# Shaping a nanobody against rubrerythrin

Rubrerythrin is a non-heme iron protein associated with oxidative stress defense in anaerobic microbes. The site addressed here was mostly helical, centered on K89 to F106, with neighboring surfaces at T16 to G20, E133 to E144 and the loop A74 to Y76.

Target sequence: MAKSVKGTQTEKNLLTSFAGESQARMRYTYFASVAKKEGYEQIAAIFTETADQEKEHAKRMFKYLEGGMVEITASYPAGVISTTLDNLKEAAAGEHEEWSLDYPHFADVAEKEGFYEIAAMYRNISIAEKGHEERYLAFVNNIENATVFAKEGEVVWQCRNCGFIYTGKEAPEVCPACLHPQAYFEVKKENY

Starting nanobody: EVQLVESGGGLVQAGGSLGLSCSASGLPLSKYTNGWYRQAPGKQREFVARIYGYDSTSYADTVKGRFTISRDNAKNTVYLQMNSLKPEDTAVYYCSSYSSLRQEYWGQGTLVTVSS

Folding the sequences together gives this model.
């Protein structure tokens, strides 16, 4: 029989992290919309993908809860949606706090309370959150250095809308195949 | 208990420089986002500068190139170096510390007055 989390500090931490992951999912969804409006379709897609990944983290935490009504008391960032650059920085900051401070601590508490599976969950999710931070910071660098659509050497660009491929230092201003704007270009993926 | 204490405020001539510091106790600043905000009389509090846990910084447009935020993790202290000060920089300056899963903390403020 699995040990109950009811009444433990681990239960409170599960509620806190469930709410935090759920809140991050919504924020990243909002940030994706701003990225589209500002002409960053690749960044918008990454915000959406990351939001979906946070949903899966929240589901892991939720499944350790035992039903019934629960009370959640915690603090979260609220009410600020800014430029894509600022949103990326805020998202990276939240990811940094989770992998470097909050989730290692929650794992240590879970371990002390005898919840070894939950401790492992927090340690493994921390690895994912570090990856989220690294990805967001790469985009921060690209925006700050004006390298989202231009690189130092020739690269292969691909239109996200229609698949057109172009080799050059700078992505086309308009896709010659589908007439969608530069916003739709990214460095061609080779992830298969 | 968490406490943030600002210091370094005072009277300075336009064009001059001033350094502010914010010492923290009960909180390891290196893991948090830390910032400076200011509030002029009769105005709303406004963002000035921010340093993230991963050490990148962000600045309000009105202070870019003139102000520098930094952090000394060993002293658990955040600094705001203010150069080329203008009378419109006159305000009470507040230090903040913020985490996505924890409450936001504020200092009591330090007054900066820039005379023309």
């Amino acid at each position: 029989m699995a040990k109950s989390v009811k009444g433990t500090q681990t239960e409170k931490n599960l509620l806190t992290s469930f709410a935090g992951e759920s809140q991050a999912r919504m924020r990243y969804t909002y940030f994706a919309s701003v990225a589209k409006k500002e002409g960053y379709e690749q960044i918008a897609a990454i915000f959406t993908e990351t939001a979906d990944q946070e949903k899966e983290h929240a589901k892991r935490m939720f499944k350790y809860l035992e039903g019934g009504m629960v009370e959640i008391t915690a603090s979260y960032p609220a009410g600020v949606i800014s430029t894509t650059l600022d949103n990326l920085k805020e998202a990276a900051a939240g990811e940094h706090e989770e992998w470097s401070l909050d989730y290692p601590h929650f794992a240590d508490v879970a371990e002390k309370e005898g919840f070894y599976e939950i401790a492992a969950m927090y340690r493994n999710i921390s690895i994912a959150e570090k990856g989220h931070e690294e990805r967001y910071l790469a985009f921060v660098n690209n925006i700050e250095n004006a390298t989202v659509f231009a690189k130092e050497g020739e690269v292969v660009w691909q239109c996200r809308n229609c698949g057109f491929i172009y080799t050059g230092k700078e992505a086309p201003e308009v896709c010659p195949a589908c007439l969608h704007p530069q916003a739709y270009f990214e460095v061609k993926k080779e992830n298969y | 208990e968490v406490q943030l204490v600002e210091s370094g405020g005072g009277l300075v001539q336009a064009g001059g420089s001033l350094g502010l510091s914010c010492s923290a106790s009960g909180l390891p600043l290196s893991k948090y986002t830390n910032g400076w905000y200011r509030q002029a009389p009769g105005k709303q509090r406004e963002f000035v500068a921010r340093i993230y846990g991963y050490d990148s910084t962000s600045y309000a447009d009105t202070v870019k190139g003139r102000f520098t935020i930094s952090r000394d993790n060993a002293k658990n202290t955040v600094y705001l170096q203010m150069n080329s000060l203008k009378p419109e920089d006159t305000a009470v300056y507040y230090c903040s510390s913020y985490s996505s899963l924890r409450q936001e903390y504020w200092g009591q403020g330090t007054l900066v007055t820039v005379s023309s």

All structures and binding outcomes were computed, and none was measured. Residues are numbered sequentially along each chain, without an antibody numbering scheme. Each mutant was built on, and compared with, the working design, meaning the best so far.

## S56K

Binder S56, in CDR2, had no steady contact with the target. S56K was predicted to leave affinity higher and was kept. The lysine lay against target V140, hydrogen-bonded to N141 and formed a salt bridge with E144, so its length and charge probably recruited a patch beyond serine's reach.

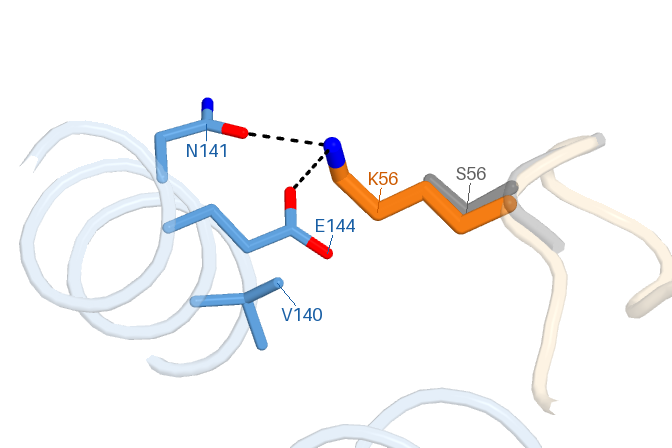
S56K beside target V140, N141 and E144, with the old side chain gray, the new one orange and the target blue. These views use one predicted model apiece and draw its polar contacts as dashes; the discussion ignores those that don't recur across predictions.

## T33R and S100T

Binder T33 (CDR1) and S100 (CDR3) both hydrogen-bonded to target E97, and S100 also rested on P77. Judged against the working design, the double mutant's modelled hold was firmer, and both mutations were carried forward.

R33 formed salt bridges with target E90 and E97 and lay over A93, while T100 kept the bonds to E97 but left P77. Elsewhere, the binder's new contacts included S58 with target K89 and L101 with target T16. Arginine suits an acidic surface, but neither mutation could be credited alone.

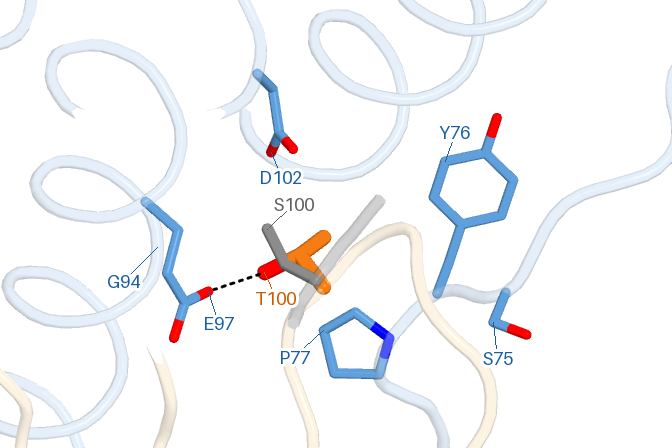
S100T with target residues including P77, G94, E97 and D102.

## S30D

Binder S30, in CDR1, only grazed target H96. S30D was a large predicted loss for binding, with no reliable pose. Added negative charge may be unwelcome near this acidic site, but so faint a contact did not explain the result.

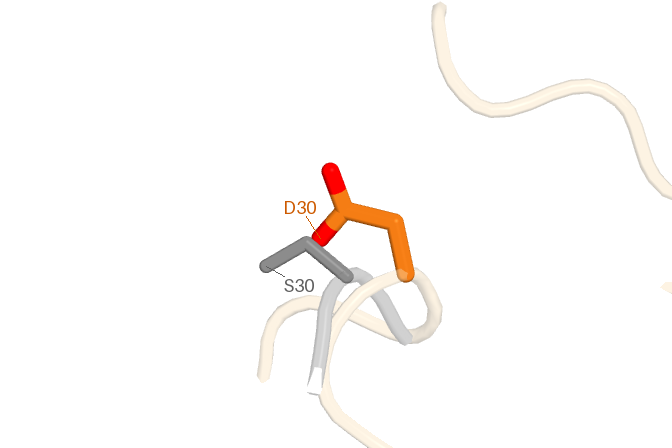
S30D, with no target residue close enough to be drawn.

## R33S

Binder R33 bridged target E90 and E97 across A93. R33S appeared to leave computed affinity far lower, and the complex could not be placed with confidence. Serine has neither the reach nor the charge to link the glutamates, suggesting that the working design relied on that link.

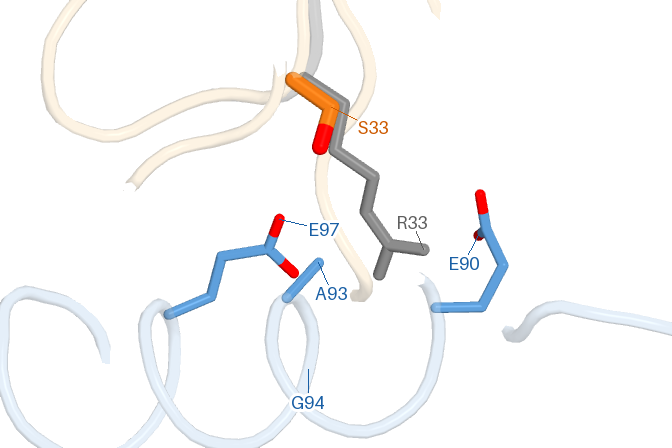
R33S overlaid on the earlier pose, with target E90, A93, G94 and E97.

## S99Y

Binder S99, in CDR3, sat against target E97 and hydrogen-bonded to it. The S99Y mutant's predicted hold was far looser, and no dependable pose emerged. A large ring may have crowded a space suited to serine.

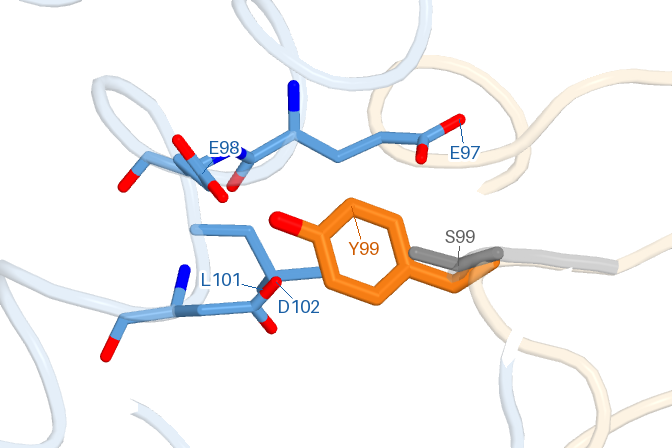
S99Y overlaid on the earlier pose, with target E97, E98, L101 and D102.

## S99H

Histidine next replaced the same serine beside target E97. S99H was a predicted loss for binding. It touched target E97, L101 and D102 and hydrogen-bonded to D102, but no longer bonded to E97. The extra contacts presumably did not repay the cost of accommodating a ring.

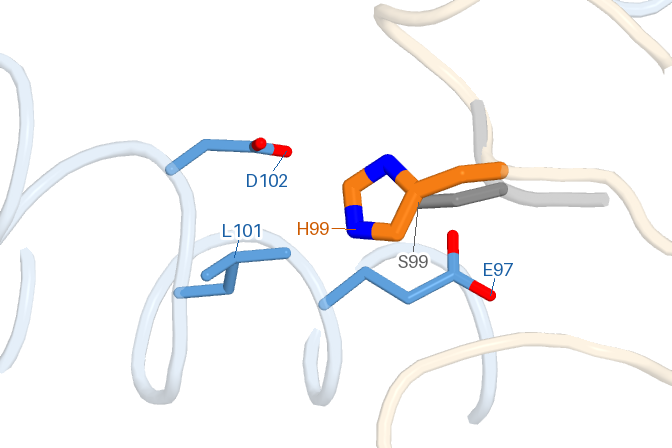
S99H with target E97, L101 and D102.

## Y52D

Binder Y52, in CDR2, covered target K89, E90 and A93 and hydrogen-bonded to E90. The calculations put affinity far lower for Y52D and gave no trustworthy pose. Aspartate removed the aromatic surface and would have brought a like charge toward E90, either of which could have hurt.

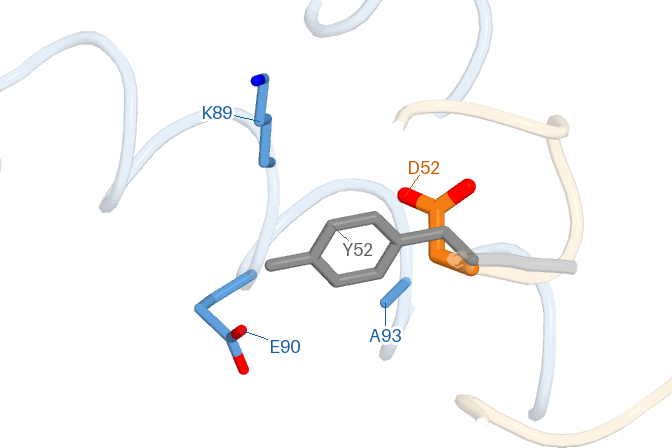
Y52D overlaid on the earlier pose, with target K89, E90 and A93.

## Y52W

This mutant offered a larger aromatic where binder Y52 met target K89, E90 and A93. Its modelled grip was far looser, and its placement was uncertain. With both replacements faring badly, the position seemed to need tyrosine's particular shape, perhaps along with its hydroxyl.

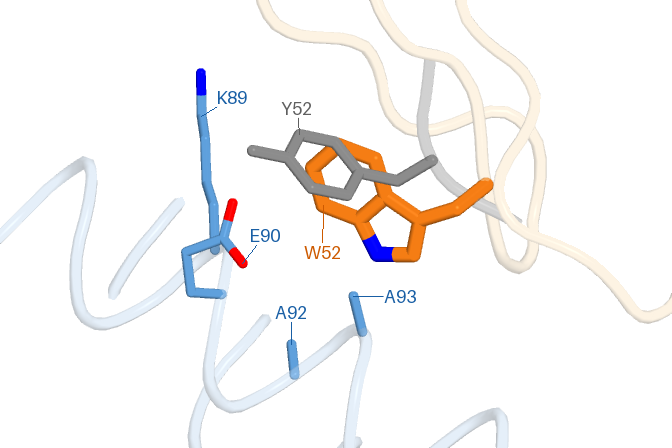
Y52W with target K89, E90, A92 and A93.

## L101F

Binder L101, in CDR3, nestled among target T16, Y76, D102 and F106. L101F was a predicted gain for binding and joined the working design. Phenylalanine kept those contacts, added target G20 and Y103, and made a backbone-to-backbone hydrogen bond with S75. The ring probably filled this partly aromatic pocket more completely.

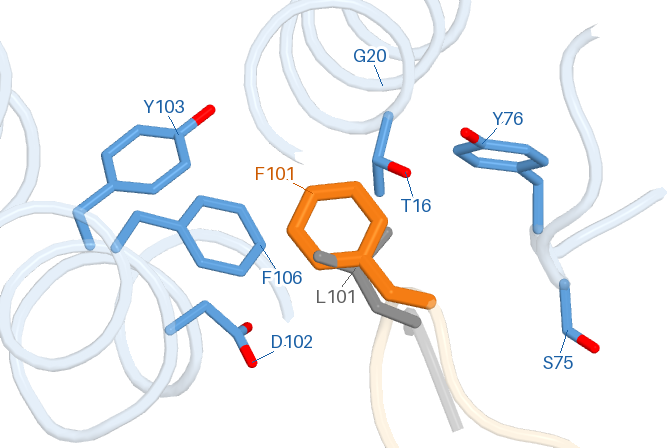
L101F with target residues including T16, G20, Y76, Y103 and F106.

## S99P

Binder S99 now leaned on target E97 without the earlier hydrogen bond. S99P left predicted affinity far lower. Proline hardly reached E97, although binder Y32 gained contact with it. Binder K31 lost its bond to the backbone of target S100, and binder R102 lost both target L101 and its salt bridge with D102. Proline's constrained backbone may have displaced the loop.

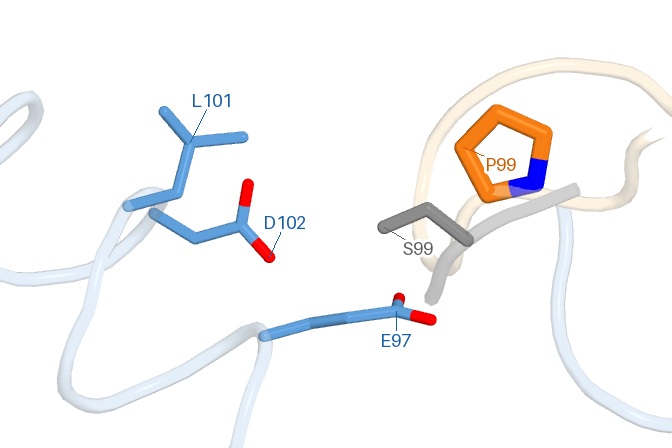
S99P with target E97, L101 and D102.

## Q103P

Binder Q103, in CDR3, made a backbone hydrogen bond to target S75. The Q103P mutant's computed hold was firmer, and the mutation was kept. Yet proline only brushed S75, and binder F101 lost contact with target Y103. The contacts did not explain the gain; proline may have stiffened CDR3 in a useful shape.

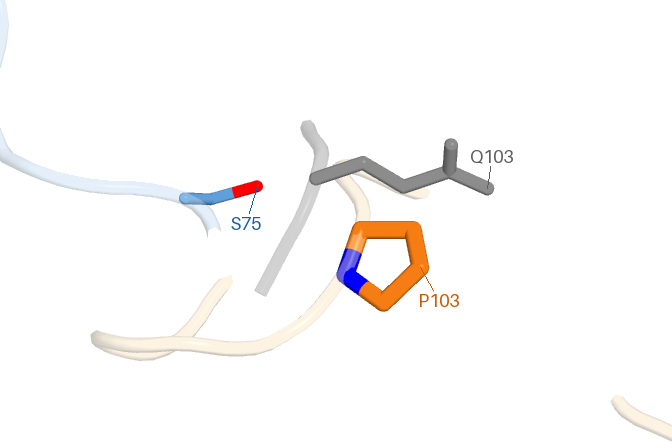
Q103P beside target S75.

## S99R

Arginine replaced binder S99, which still rested against target E97. S99R was a large predicted loss for binding and produced no credible pose. Although its charge complemented the nearby acids, there was probably too little room for it.

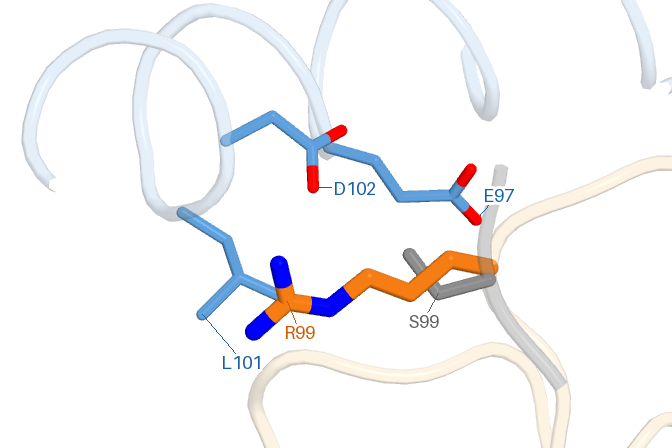
S99R overlaid on the earlier pose, with target E97, L101 and D102.

## G53K

Binder G53, in CDR2, made only glancing contact with target H96. G53K was expected to leave affinity far lower, with no well-defined complex. Lysine may have collided with the target helix, or the loop may have needed glycine's backbone freedom.

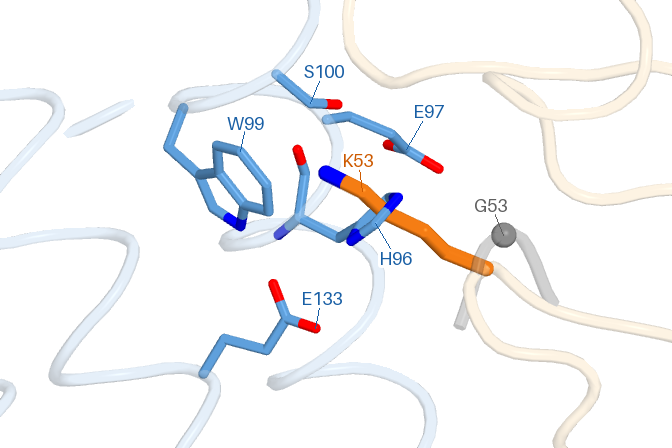
G53K overlaid on the earlier pose, with target H96, E97, W99, S100 and E133.

## F101W

Binder F101 occupied the pocket of target T16, G20, Y76, D102 and F106, with its backbone bonded to S75. The F101W mutant's predicted hold was far looser, and its pose was unreliable. A pocket that accepted leucine and preferred phenylalanine was probably too small for tryptophan.

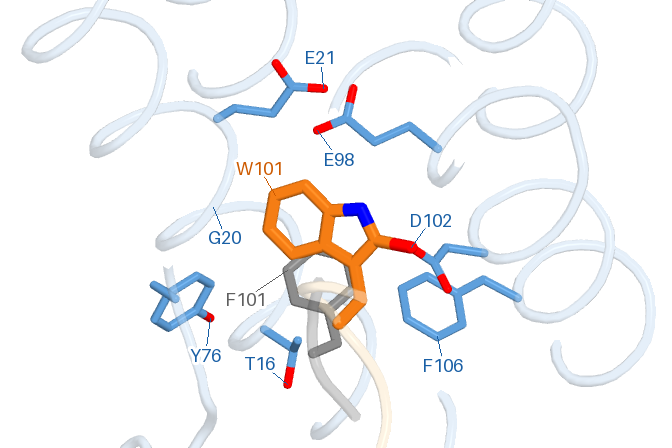
F101W with target residues including T16, G20, Y76, D102 and F106.

## S99D

Aspartate replaced binder S99 at its contact with target E97. S99D was a large computed loss for binding and yielded no convincing pose. Repulsion from target E97 and D102 was plausible. Since every replacement here fared worse, the position likely needed a small, neutral residue with an unconstrained backbone.

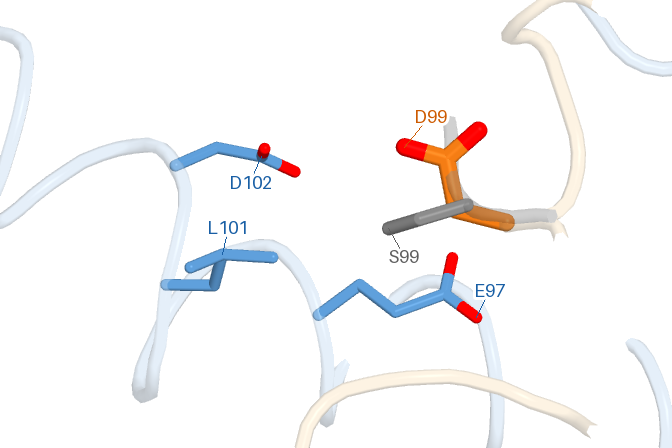
S99D overlaid on the earlier pose, with target E97, L101 and D102.

## The final design

The best design carried T33R, S56K, S100T, L101F and Q103P. It was predicted to bind far better than the starting nanobody, with a confidently modelled interface.

Final sequence: EVQLVESGGGLVQAGGSLGLSCSASGLPLSKYRNGWYRQAPGKQREFVARIYGYDKTSYADTVKGRFTISRDNAKNTVYLQMNSLKPEDTAVYYCSSYSTFRPEYWGQGTLVTVSS

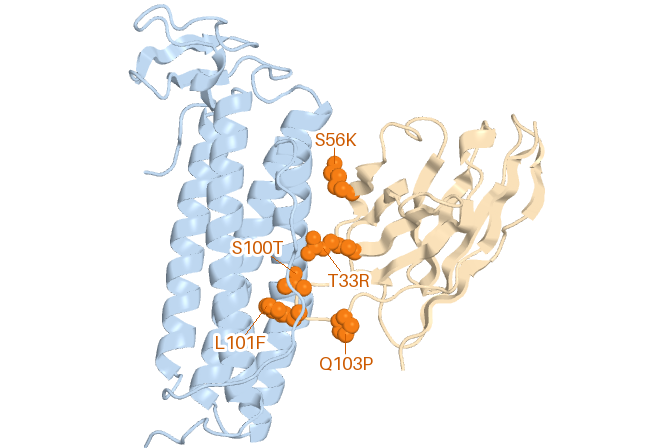
The final complex, with the target pale blue, the binder pale orange and the mutated side chains as orange spheres.

## What this target wanted

The predictions favored positive side chains placed to reach the target's acids: binder R33 at E90 and E97, and K56 at E144. The untested binder residues R50 and R102 added salt bridges to target E90 and D102.

They also favored closely fitted aromatics, with binder Y52 over target K89 to A93 and F101 in the pocket by Y76 and F106. Binder Y54, also untested, spread across target K89, A92, A93, H96 and L137. Within the loops, the preferred combination was glycine at binder position 53, serine at 99, threonine at 100 bonding to target E97, and proline at 103.

The predictions argued against aspartate at binder positions 30, 52 and 99, tryptophan at 52 and 101, serine at 33, bulk at 53 and 99, and proline at 99. Complementary charge appeared to help only where there was room for it.